Nanobody design against a pentapeptide repeat protein

The starting design is a 123-residue nanobody that meets its target through CDR2, CDR3 and part of its framework. The target is a pentapeptide repeat-containing protein from Nonomuraea, possibly just one domain of it. All structures and binding outcomes here are computed predictions, not measurements. Residues are numbered sequentially along each chain, not by an antibody scheme.

Target sequence: MFGTTTFIDVAFIEATFNSGTTFGWATFTGFAFFDGAAFSGDAGFEGATGLEGAKLHDVRIAPAEVERRWPAAWREEPSVDGWRTLRLAAEPSGGPEDSGG

Starting nanobody: QVQLVESGGGLAQAGGSLRLSCAASGRTISDYTMAWFRQPPGKEREFVAAGSASGRYTYYADSVKGRFTISRDNAKNTVYLQMNSLKPEDTAVYYCAAADRDYSGSEAGFDYWGQGTQVTVSS

A model of the two together, with the target as the first chain:
Amino acid sequence: MFGTTTFIDVAFIEATFNSGTTFGWATFTGFAFFDGAAFSGDAGFEGATGLEGAKLHDVRIAPAEVERRWPAAWREEPSVDGWRTLRLAAEPSGGPEDSGG
Amino acid sequence: QVQLVESGGGLAQAGGSLRLSCAASGRTISDYTMAWFRQPPGKEREFVAAGSASGRYTYYADSVKGRFTISRDNAKNTVYLQMNSLKPEDTAVYYCAAADRDYSGSEAGFDYWGQGTQVTVSS
């Protein structure tokens, strides 16, 4: 029987998500901290819910020819040196990293 | 494999202070995000505070912000929770937790947990 995956109050602060990472169809409740996380390989968030309030500061996405599917609440944006970052889809486009403090 | 043991719990008066300690063994905490959670009587376990391995990111639940401080001493392989201005609603079993930087698929993203220490705050 295929079960439901639910993540409650998760902290992936400065976590490294290498190949094989998938959160497809997962439900996130409470907080979800991804600040400083790095995605080096595939990333699967298709169908994931509850990530509209995730913290995404300094998320780094390595330049690679891999499959990445983000939740509708997030958008991938260019960053520096071919790397990419994530922002909440409801936020205005920022541009390069916020280095001003 | 890291093992975590909490201490410093006990009985406190409202408005008082306690300092919890989480001693780690088996691995150094310098490579882990360390966190405190608590489980109030009859309620689900809830987040209290977390500090990243690098020290760049520190988080607090709104209910404890300004009153509680997470810190660590890598030389003693120990994480602390300083709890000031205690309230009866802070009564709970407090758990220390550690997250490996490589995601392992655990439900909360934290792979290692202590057995907990009881904090009771009387009015």
């Amino acid at each position: 029987m295929f079960g439901t995956t639910t993540f409650i109050d998760v902290a992936f602060i400065e976590a490294t998500f290498n190949s094989g990472t998938t959160f497809g169809w997962a439900t996130f409740t409470g907080f979800a901290f991804f600040d400083g996380a790095a995605f080096s390989g595939d990333a699967g968030f298709e169908g994931a819910t509850g990530l509209e309030g995730a913290k995404l500061h300094d998320v780094r996405i390595a330049p690679a020819e891999v499959e990445r599917r983000w939740p509708a609440a997030w958008r991938e944006e260019p960053s520096v040196d071919g790397w990419r970052t994530l922002r909440l889809a409801a936020e205005p486009s920022g541009g390069p990293e916020d280095s001003g403090g | 494999q890291v093992q975590l043991v909490e201490s410093g719990g006990g009985l406190a008066q409202a408005g008082g202070s306690l300092r919890l300690s989480c001693a780690a063994s088996g691995r150094t905490i310098s490579d882990y995000t360390m966190a405190w959670f608590r489980q109030p009587p009859g309620k689900e376990r809830e987040f209290v505070a977390a500090g990243s391995a690098s020290g760049r990111y520190t988080y607090y639940a709104d209910s404890v912000k300004g009153r509680f401080t997470i810190s660590r001493d890598n030389a003693k392989n120990t994480v602390y929770l300083q709890m000031n201005s205690l309230k009866p609603e802070d009564t709970a079993v407090y758990y220390c937790a550690a997250a490996d930087r490589d995601y392992s698929g655990s439900e909360a993203g934290f792979d290692y947990w202590g057995q907990g220490t009881q904090v009771t705050v009387s009015s």

In CDR2, Tyr57 and Tyr59 lie against target Ile13 and hydrogen-bond to target Asp58 and Asp35, respectively, while Ser52 and Ser54 meet target Glu14. Framework Phe47 rests on target Phe31 and Phe33. In CDR3, Arg101 and Tyr103 make backbone hydrogen bonds with target Thr16, and Phe110 covers target Ala11. Each trial alters the best design so far, called the parent.

1. CDR3 receives valine in place of Arg101, serine in place of Asp102 and glutamate in place of Gly109. Arg101 hydrogen-bonds to the backbone of target Glu14 and Thr16, Asp102 grazes Thr16, and Gly109 brushes target Ala11 and Phe12. The modelled interaction gets stronger, and this variant becomes the parent. The pose shifts: Glu109 lies against target Phe7 and hydrogen-bonds to the backbone of target Ile8, while Val101 and Ser102 touch little or nothing. Binder Ala108 gains a backbone hydrogen bond with target Ala11, and binder Thr33 settles on the same residue, though Ser54 loses its backbone bond to target Glu14. The new hold on the target's strand may explain the gain, but no one change can be credited.

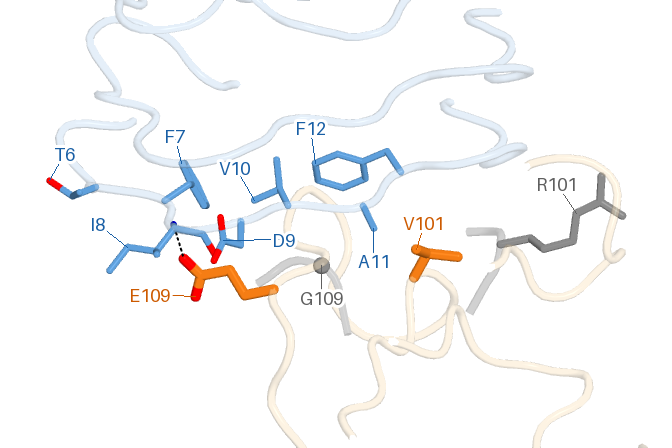
Glutamate for Gly109 and valine for Arg101 near target Phe7, Ile8 and Ala11, with old side chains gray, new ones orange and target residues blue. Throughout, dashed lines are the polar contacts of just the one model drawn; only those that persist from model to model count as bonds in the text.

2. Arginine goes in place of CDR3 Phe110, which sits against target Ala11 and Phe31. This is predicted to destabilize the complex greatly. Arg110 finds no lasting partner, and the nanobody slides back toward its starting contacts with target Thr16, giving up the bond from binder Ala108 to target Ala11. A charged side chain is probably a poor substitute for a ring on this nonpolar patch.

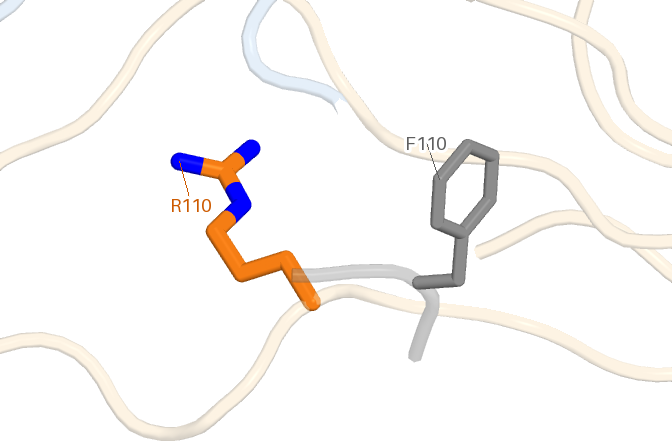
Arginine for Phe110, with the old binder laid onto the new pose.

3. The changes are valine in place of Ser52, which touches target Ile13, and glycine in place of Ala108, which contacts target Ala11 and Phe12 and bonds to the Ala11 backbone. Together they are predicted to stabilize the complex, and both are carried forward. Val52 stays on target Ile13, a natural partner for a nonpolar side chain. Gly108 keeps the backbone bond without alanine's packing, and binder Tyr59 loses touch with target Lys55. Better matching in CDR2 or easier seating of CDR3 could each be responsible.

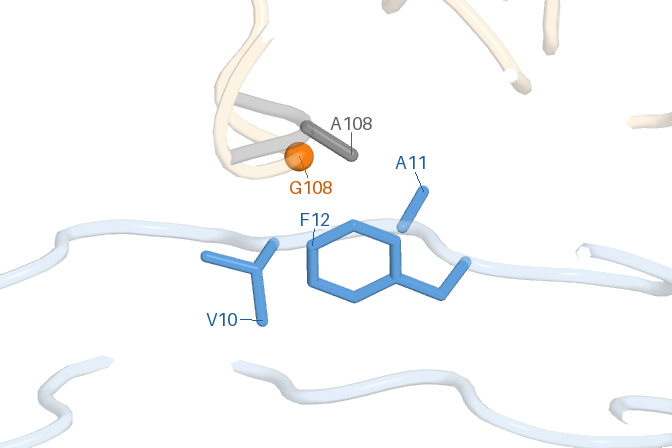
Glycine for Ala108 beside target Val10, Ala11 and Phe12.

4. Alanine goes in place of CDR1 Thr33, serine in place of CDR2 Arg56 and aspartate in place of CDR3 Tyr103. Thr33 touches target Ala11, Arg56 forms a salt bridge with target Glu14, and Tyr103 lies among target Phe12, Phe17, Thr21 and Phe23, bonding to the Thr22 backbone. The modelled interaction gets much weaker, with no reliable placement of the nanobody. Losing a charge pair and putting a carboxylate among aromatic rings are both plausible causes.

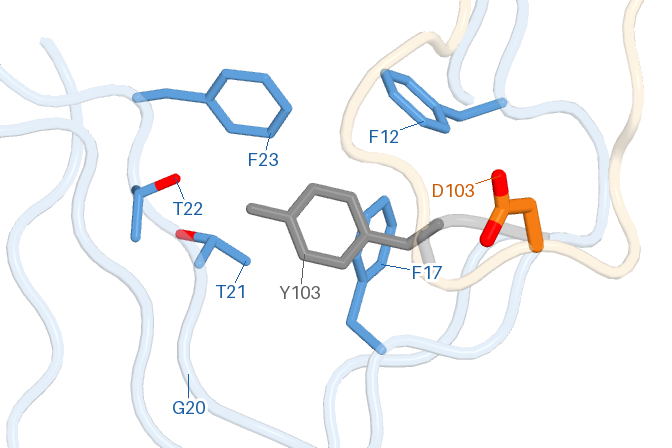
Aspartate for Tyr103, laid onto the parent's pose, near target Phe12, Phe17 and Phe23.

5. Threonine in place of Tyr103 is the only change, at the same cluster of target phenylalanines. The modelled interaction weakens. Thr103 makes no persistent contact, presumably because it is too short to reach the surface that the tyrosine covers in this parent.

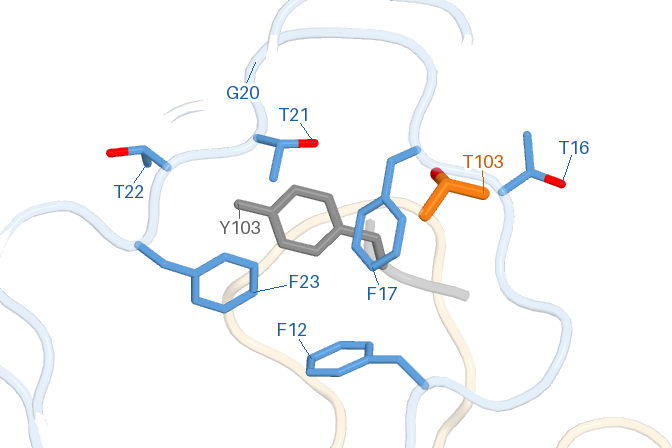
Threonine for Tyr103 near target Phe12, Phe17, Thr22 and Phe23.

6. Asparagine goes in place of Gly108, whose backbone bonds to that of target Ala11. A large destabilization of the complex is predicted, and no dependable pose emerges. Alanine and glycine both support the bond, so the likely trouble is a larger side chain where the backbones come close.

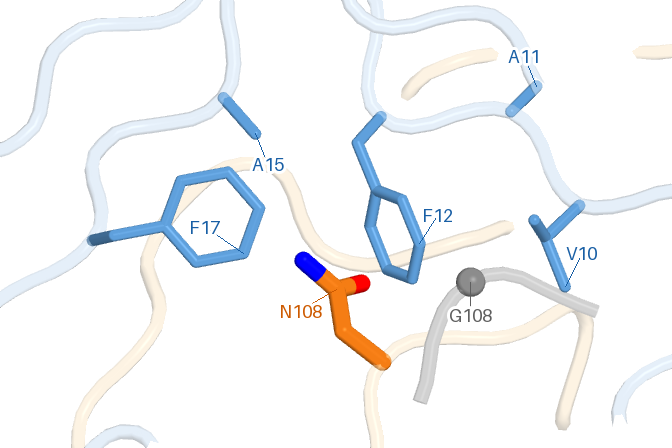
Asparagine for Gly108 near target Val10, Ala11 and Phe12.

7. This trial puts arginine in place of Tyr103, at the target's aromatic cluster, and tyrosine in place of Phe110, which contacts target Asp9, Ala11 and Phe31. The modelled interaction becomes far weaker, and the pose is uncertain. Each change brings a more polar group to a largely nonpolar surface, so either could be responsible.

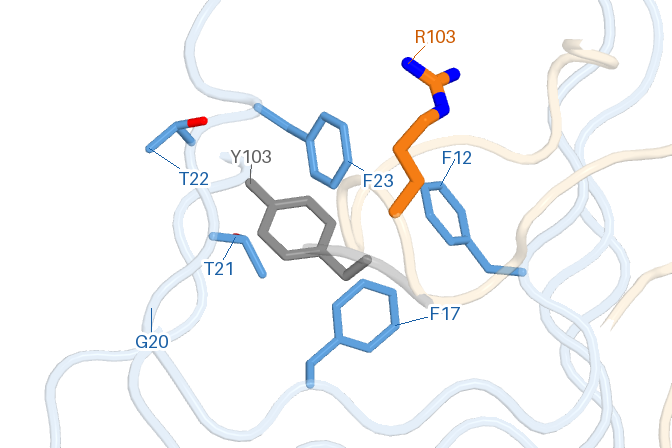
Arginine for Tyr103, laid onto the parent's pose, near target Phe12, Phe17 and Phe23.

8. Tryptophan goes in place of Tyr59, and phenylalanine in place of both Val101 and Tyr103. Tyr59 lies on target Ile13 and Phe33 and bonds to target Asp35, Val101 grazes target Ala15, and Tyr103 bonds to the target Thr22 backbone. The set is predicted to destabilize the complex severely, leaving no trustworthy pose. Both tyrosine hydroxyls disappear while positions 59 and 101 grow, so lost bonds and crowding cannot be told apart.

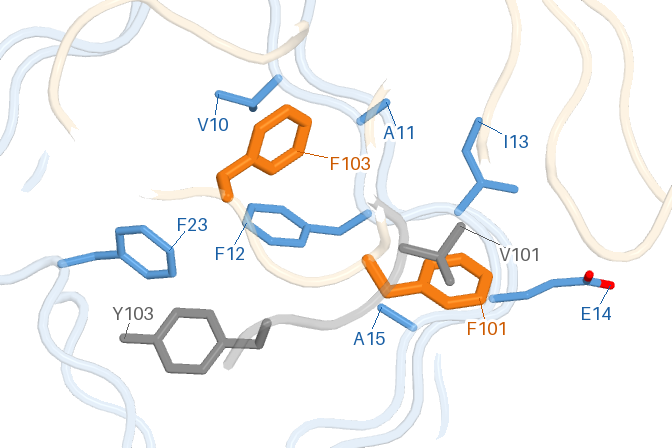
Phenylalanine for Tyr103 and Val101, laid onto the parent's pose, near target Phe12, Ala15 and Phe23.

9. CDR2 takes aspartate in place of Arg56, the partner of target Glu14, and phenylalanine in place of Tyr57, which spans target Ile13, Glu14, Asp35 and Gly36 and bonds to target Asp58. The modelled interaction weakens sharply, and the nanobody has no well-defined position. Asp56 would face a like charge and Phe57 lacks the hydroxyl, both probably unfavorable on this acidic surface.

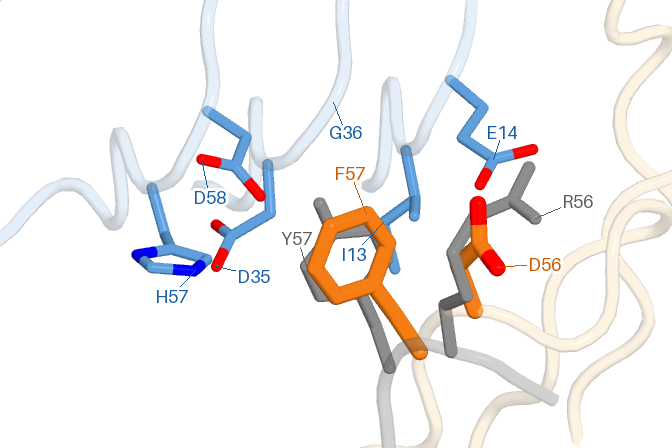
Phenylalanine for Tyr57 and aspartate for Arg56 near target Glu14, Asp35 and Asp58.

10. Arginine goes in place of CDR3 Glu107, which only brushes target Phe12. The change is predicted to stabilize the complex, and it joins the parent. Arg107 lies along target Phe7 and hydrogen-bonds to the backbone of target Thr6. Binder Val101 now rests on target Phe12 and Ala15, while binder Tyr103 leaves target Phe12, Phe17 and Thr21. Arginine seems to suit the strand because its long stem can cover a ring while its tip donates to a backbone carbonyl.

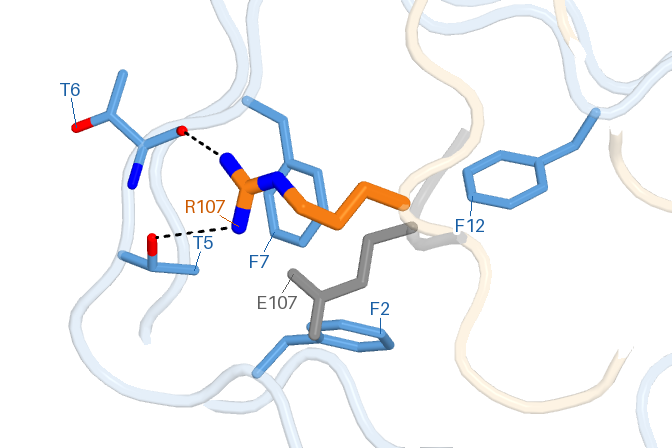
Arginine for Glu107 near target Thr6, Phe7 and Phe12.

11. Tyrosine goes in place of Arg107, the contact to target Thr6 and Phe7. The modelled interaction gets much weaker. Tyr107 lies against target Phe7 and Phe23, and binder Glu109 also meets Phe7, but the Thr6 bond is gone and binder Val101 lifts off target Phe12 and Ala15. Added aromatic contact apparently cannot make up for those losses.

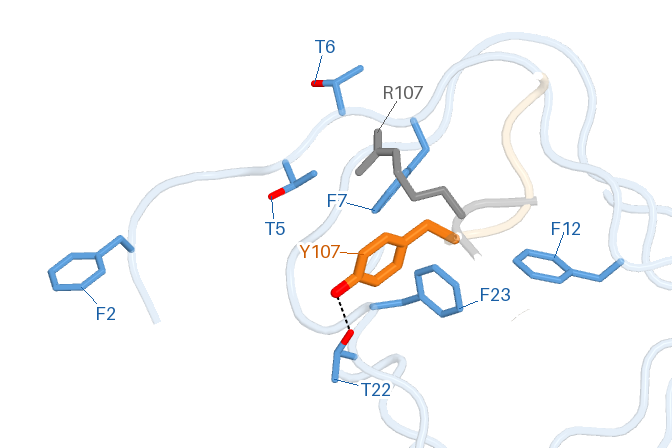
Tyrosine for Arg107 near target Thr6, Phe7 and Phe23.

12. The variant has arginine in place of Tyr57, tyrosine in place of Arg107 and valine in place of Gly108. The old residues bond to target Asp58, Thr6 and Ala11, respectively. The combination is predicted to destabilize the complex greatly and gives no credible pose. Tyr107 is already costly alone, and valine may crowd the backbone pairing, so little can be inferred about Arg57.

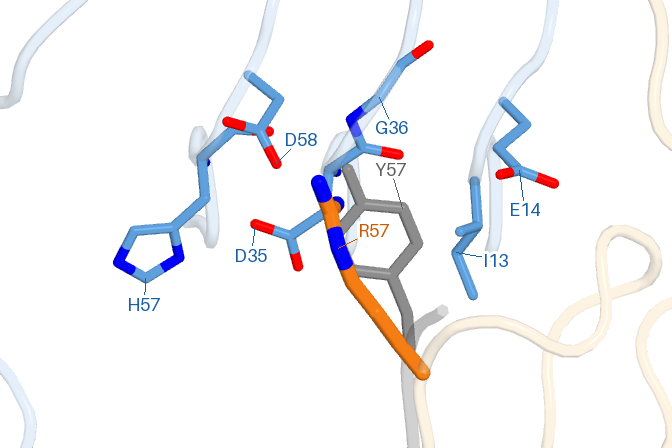
Arginine for Tyr57, laid onto the parent's pose, near target Glu14, Asp35 and Asp58.

13. Leucine goes in place of Tyr59, which in this parent contacts target Ile13, Phe33 and Lys55 and bonds to target Asp35. The modelled interaction gets weaker. Leu59 keeps the nonpolar contacts with Ile13 and Phe33 but loses Asp35 and Lys55, suggesting that the polar rim of this site matters too.

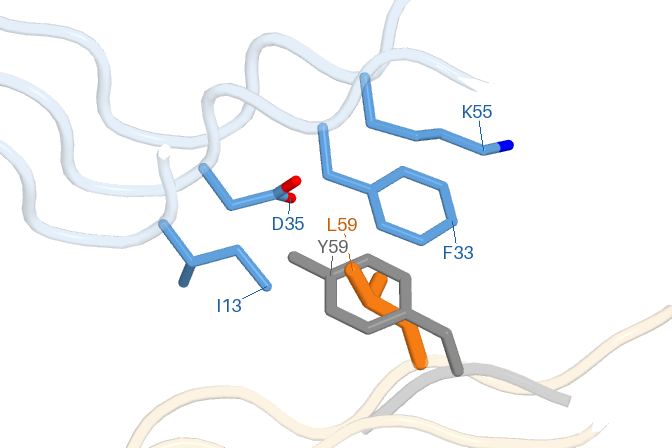
Leucine for Tyr59 near target Ile13, Phe33, Asp35 and Lys55.

14. Phenylalanine in place of Tyr59 removes just the hydroxyl that bonds to target Asp35. This is predicted to destabilize the complex. The ring retains all the tyrosine's neighbors and even meets target Gly100 and Gly101. As with leucine, the missing hydrogen bond is the likeliest cost.

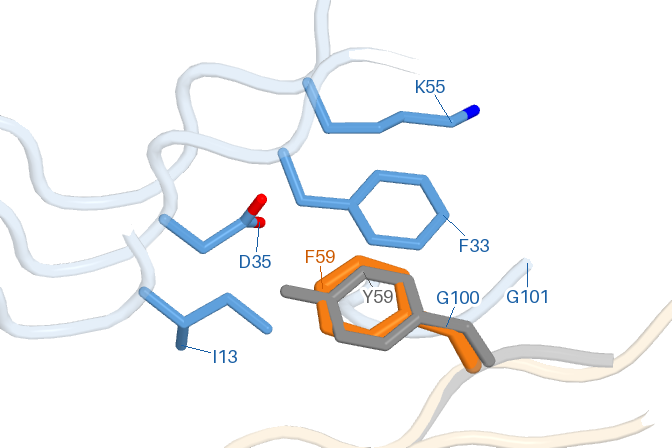
Phenylalanine for Tyr59 near target Ile13, Phe33, Asp35 and Lys55.

15. Histidine goes in place of Tyr57, the partner of target Asp58, and valine in place of Phe110, which covers target Ala11 and Phe31. The modelled interaction is far weaker, without a settled pose. Both replacements are smaller and may fall short of their partners, though their effects are not separable.

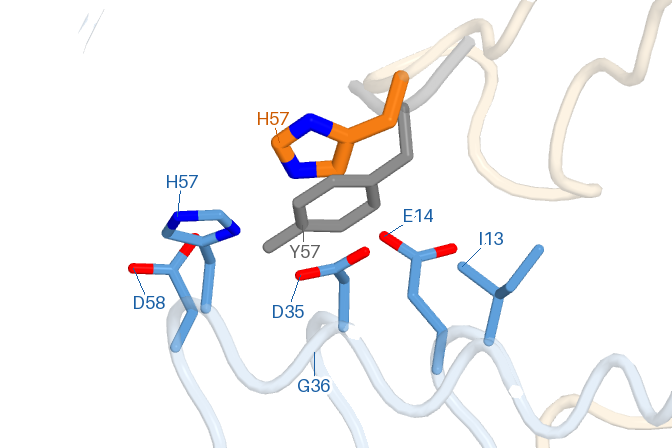
Histidine for Tyr57, laid onto the parent's pose, near target Ile13, Asp35 and Asp58.

16. Threonine in place of Tyr57 alters only the residue spanning target Ile13, Glu14, Asp35, Gly36 and Asp58. The complex is predicted to be greatly destabilized. Thr57 merely grazes Glu14. A hydroxyl evidently is not enough without a ring to cover the surface and carry it out to Asp58.

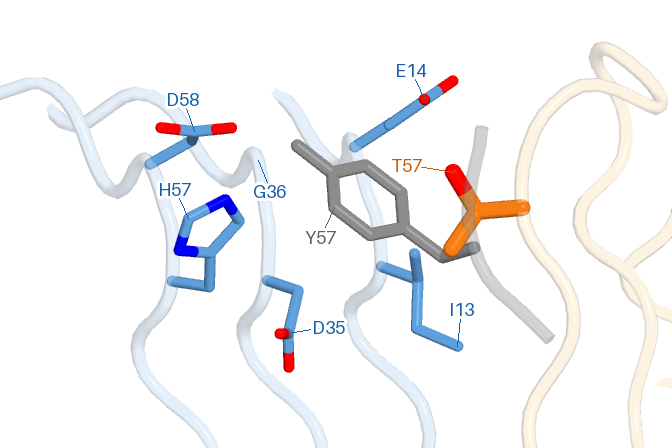
Threonine for Tyr57 near target Ile13, Glu14, Asp35 and Asp58.

17. Glutamate goes in place of CDR3 Ser106, which lightly touches target Phe12. The modelled interaction weakens greatly. Glu106 makes the same faint contact, but neighboring Arg107 loses its bond to target Thr6, while binder Glu109 picks up target Phe7. The new charge may divert the arginine or reshape the loop, as its own contacts do not explain the drop.

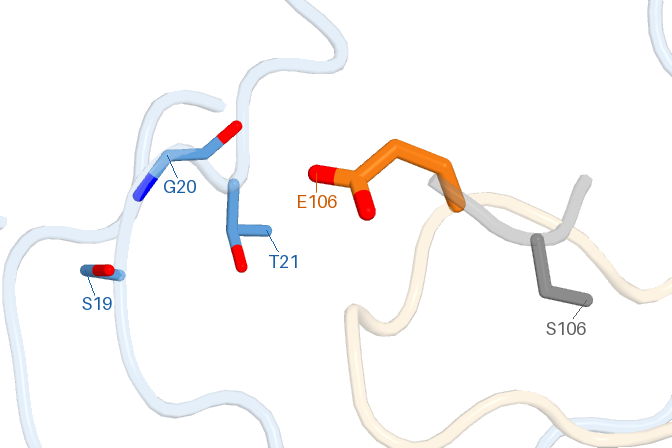
Glutamate for Ser106 near target Ser19, Gly20 and Thr21.

18. CDR3 takes glutamate in place of Val101, isoleucine in place of Arg107 and valine in place of Gly108. Val101 rests on target Phe12 and Ala15, Arg107 holds target Thr6 and Phe7, and Gly108 pairs with target Ala11. These changes are predicted to destabilize the complex severely, and no reliable arrangement results. A charge on a nonpolar patch, a lost donor and added bulk at 108 could all contribute.

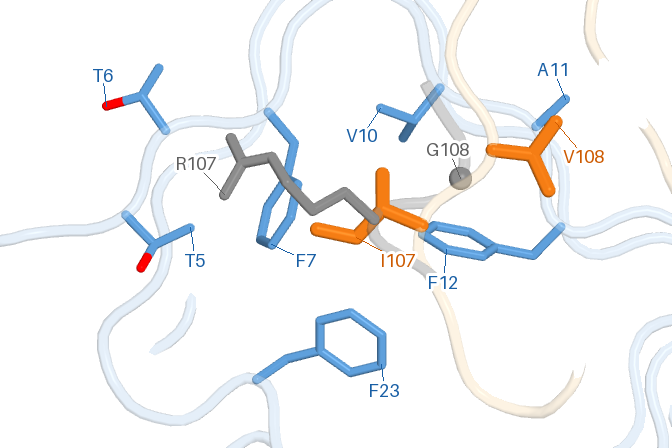
Isoleucine for Arg107 and valine for Gly108 near target Thr6, Phe7 and Ala11.

19. Tyrosine goes in place of Val52, and lysine in place of Tyr59. Both old residues touch target Ile13, and Tyr59 also bonds to target Asp35. The modelled interaction gets much weaker. Lys59 forms a salt bridge with Asp35 but leaves Ile13, while Tyr52 contacts target Ile13 and Glu14. Binder Arg56 loses its salt bridge to Glu14, and binder Val101 leaves target Ala15. The bulky Tyr52 may displace its neighbors, or lysine may replace the ring poorly.

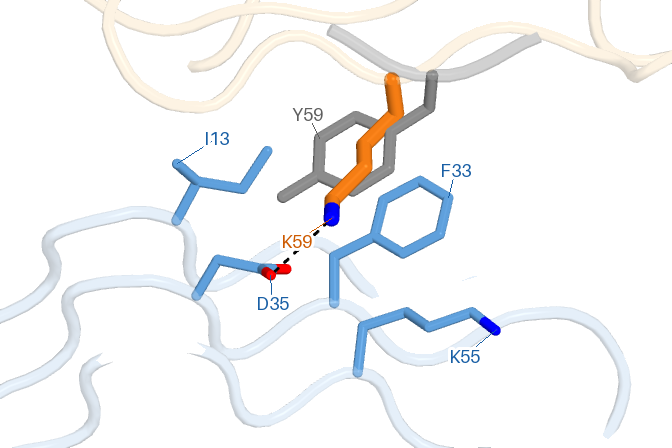
Lysine for Tyr59 near target Ile13, Phe33, Asp35 and Lys55.

The best design is the one from trial 10, carrying Val52, Val101, Ser102, Arg107, Gly108 and Glu109. Its modelled interaction is far stronger than that of the start, and its interface is predicted with confidence.

Final nanobody: QVQLVESGGGLAQAGGSLRLSCAASGRTISDYTMAWFRQPPGKEREFVAAGVASGRYTYYADSVKGRFTISRDNAKNTVYLQMNSLKPEDTAVYYCAAADVSYSGSRGEFDYWGQGTQVTVSS

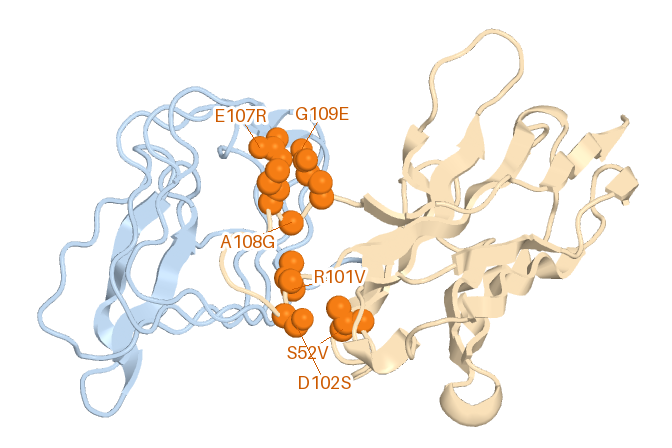
The whole final complex, with the target pale blue, the binder pale orange and side chains that differ from the start as orange spheres.

The predictions favor a binder that grips the target's exposed backbone from Thr6 to Ala11. In CDR3, that means arginine at 107 to reach target Thr6 and cover Phe7, a very small residue at 108 to pair with target Ala11, and glutamate at 109 to bond to target Ile8. Nonpolar target surfaces are matched by binder Phe110 on Ala11 and Phe31, framework Phe37 and Phe47 around Phe31, Val101 on Phe12 and Ala15, and Val52 on Ile13. The valines, Gly108 and Glu109 arrived with other changes, so their individual worth is less certain.

On the acidic side, the predictions favor tyrosines at binder positions 57 and 59, with rings on target Ile13 and hydroxyls reaching target Asp58 and Asp35, alongside binder Ser54 and Arg56 at target Glu14. They disfavor shortening either tyrosine, removing the hydroxyl at 59, putting arginine at 110, a side chain larger than alanine at 108, tyrosine at 107 or glutamate at 106. Extra contact elsewhere does not appear to repay the loss of these well-placed hydrogen bonds.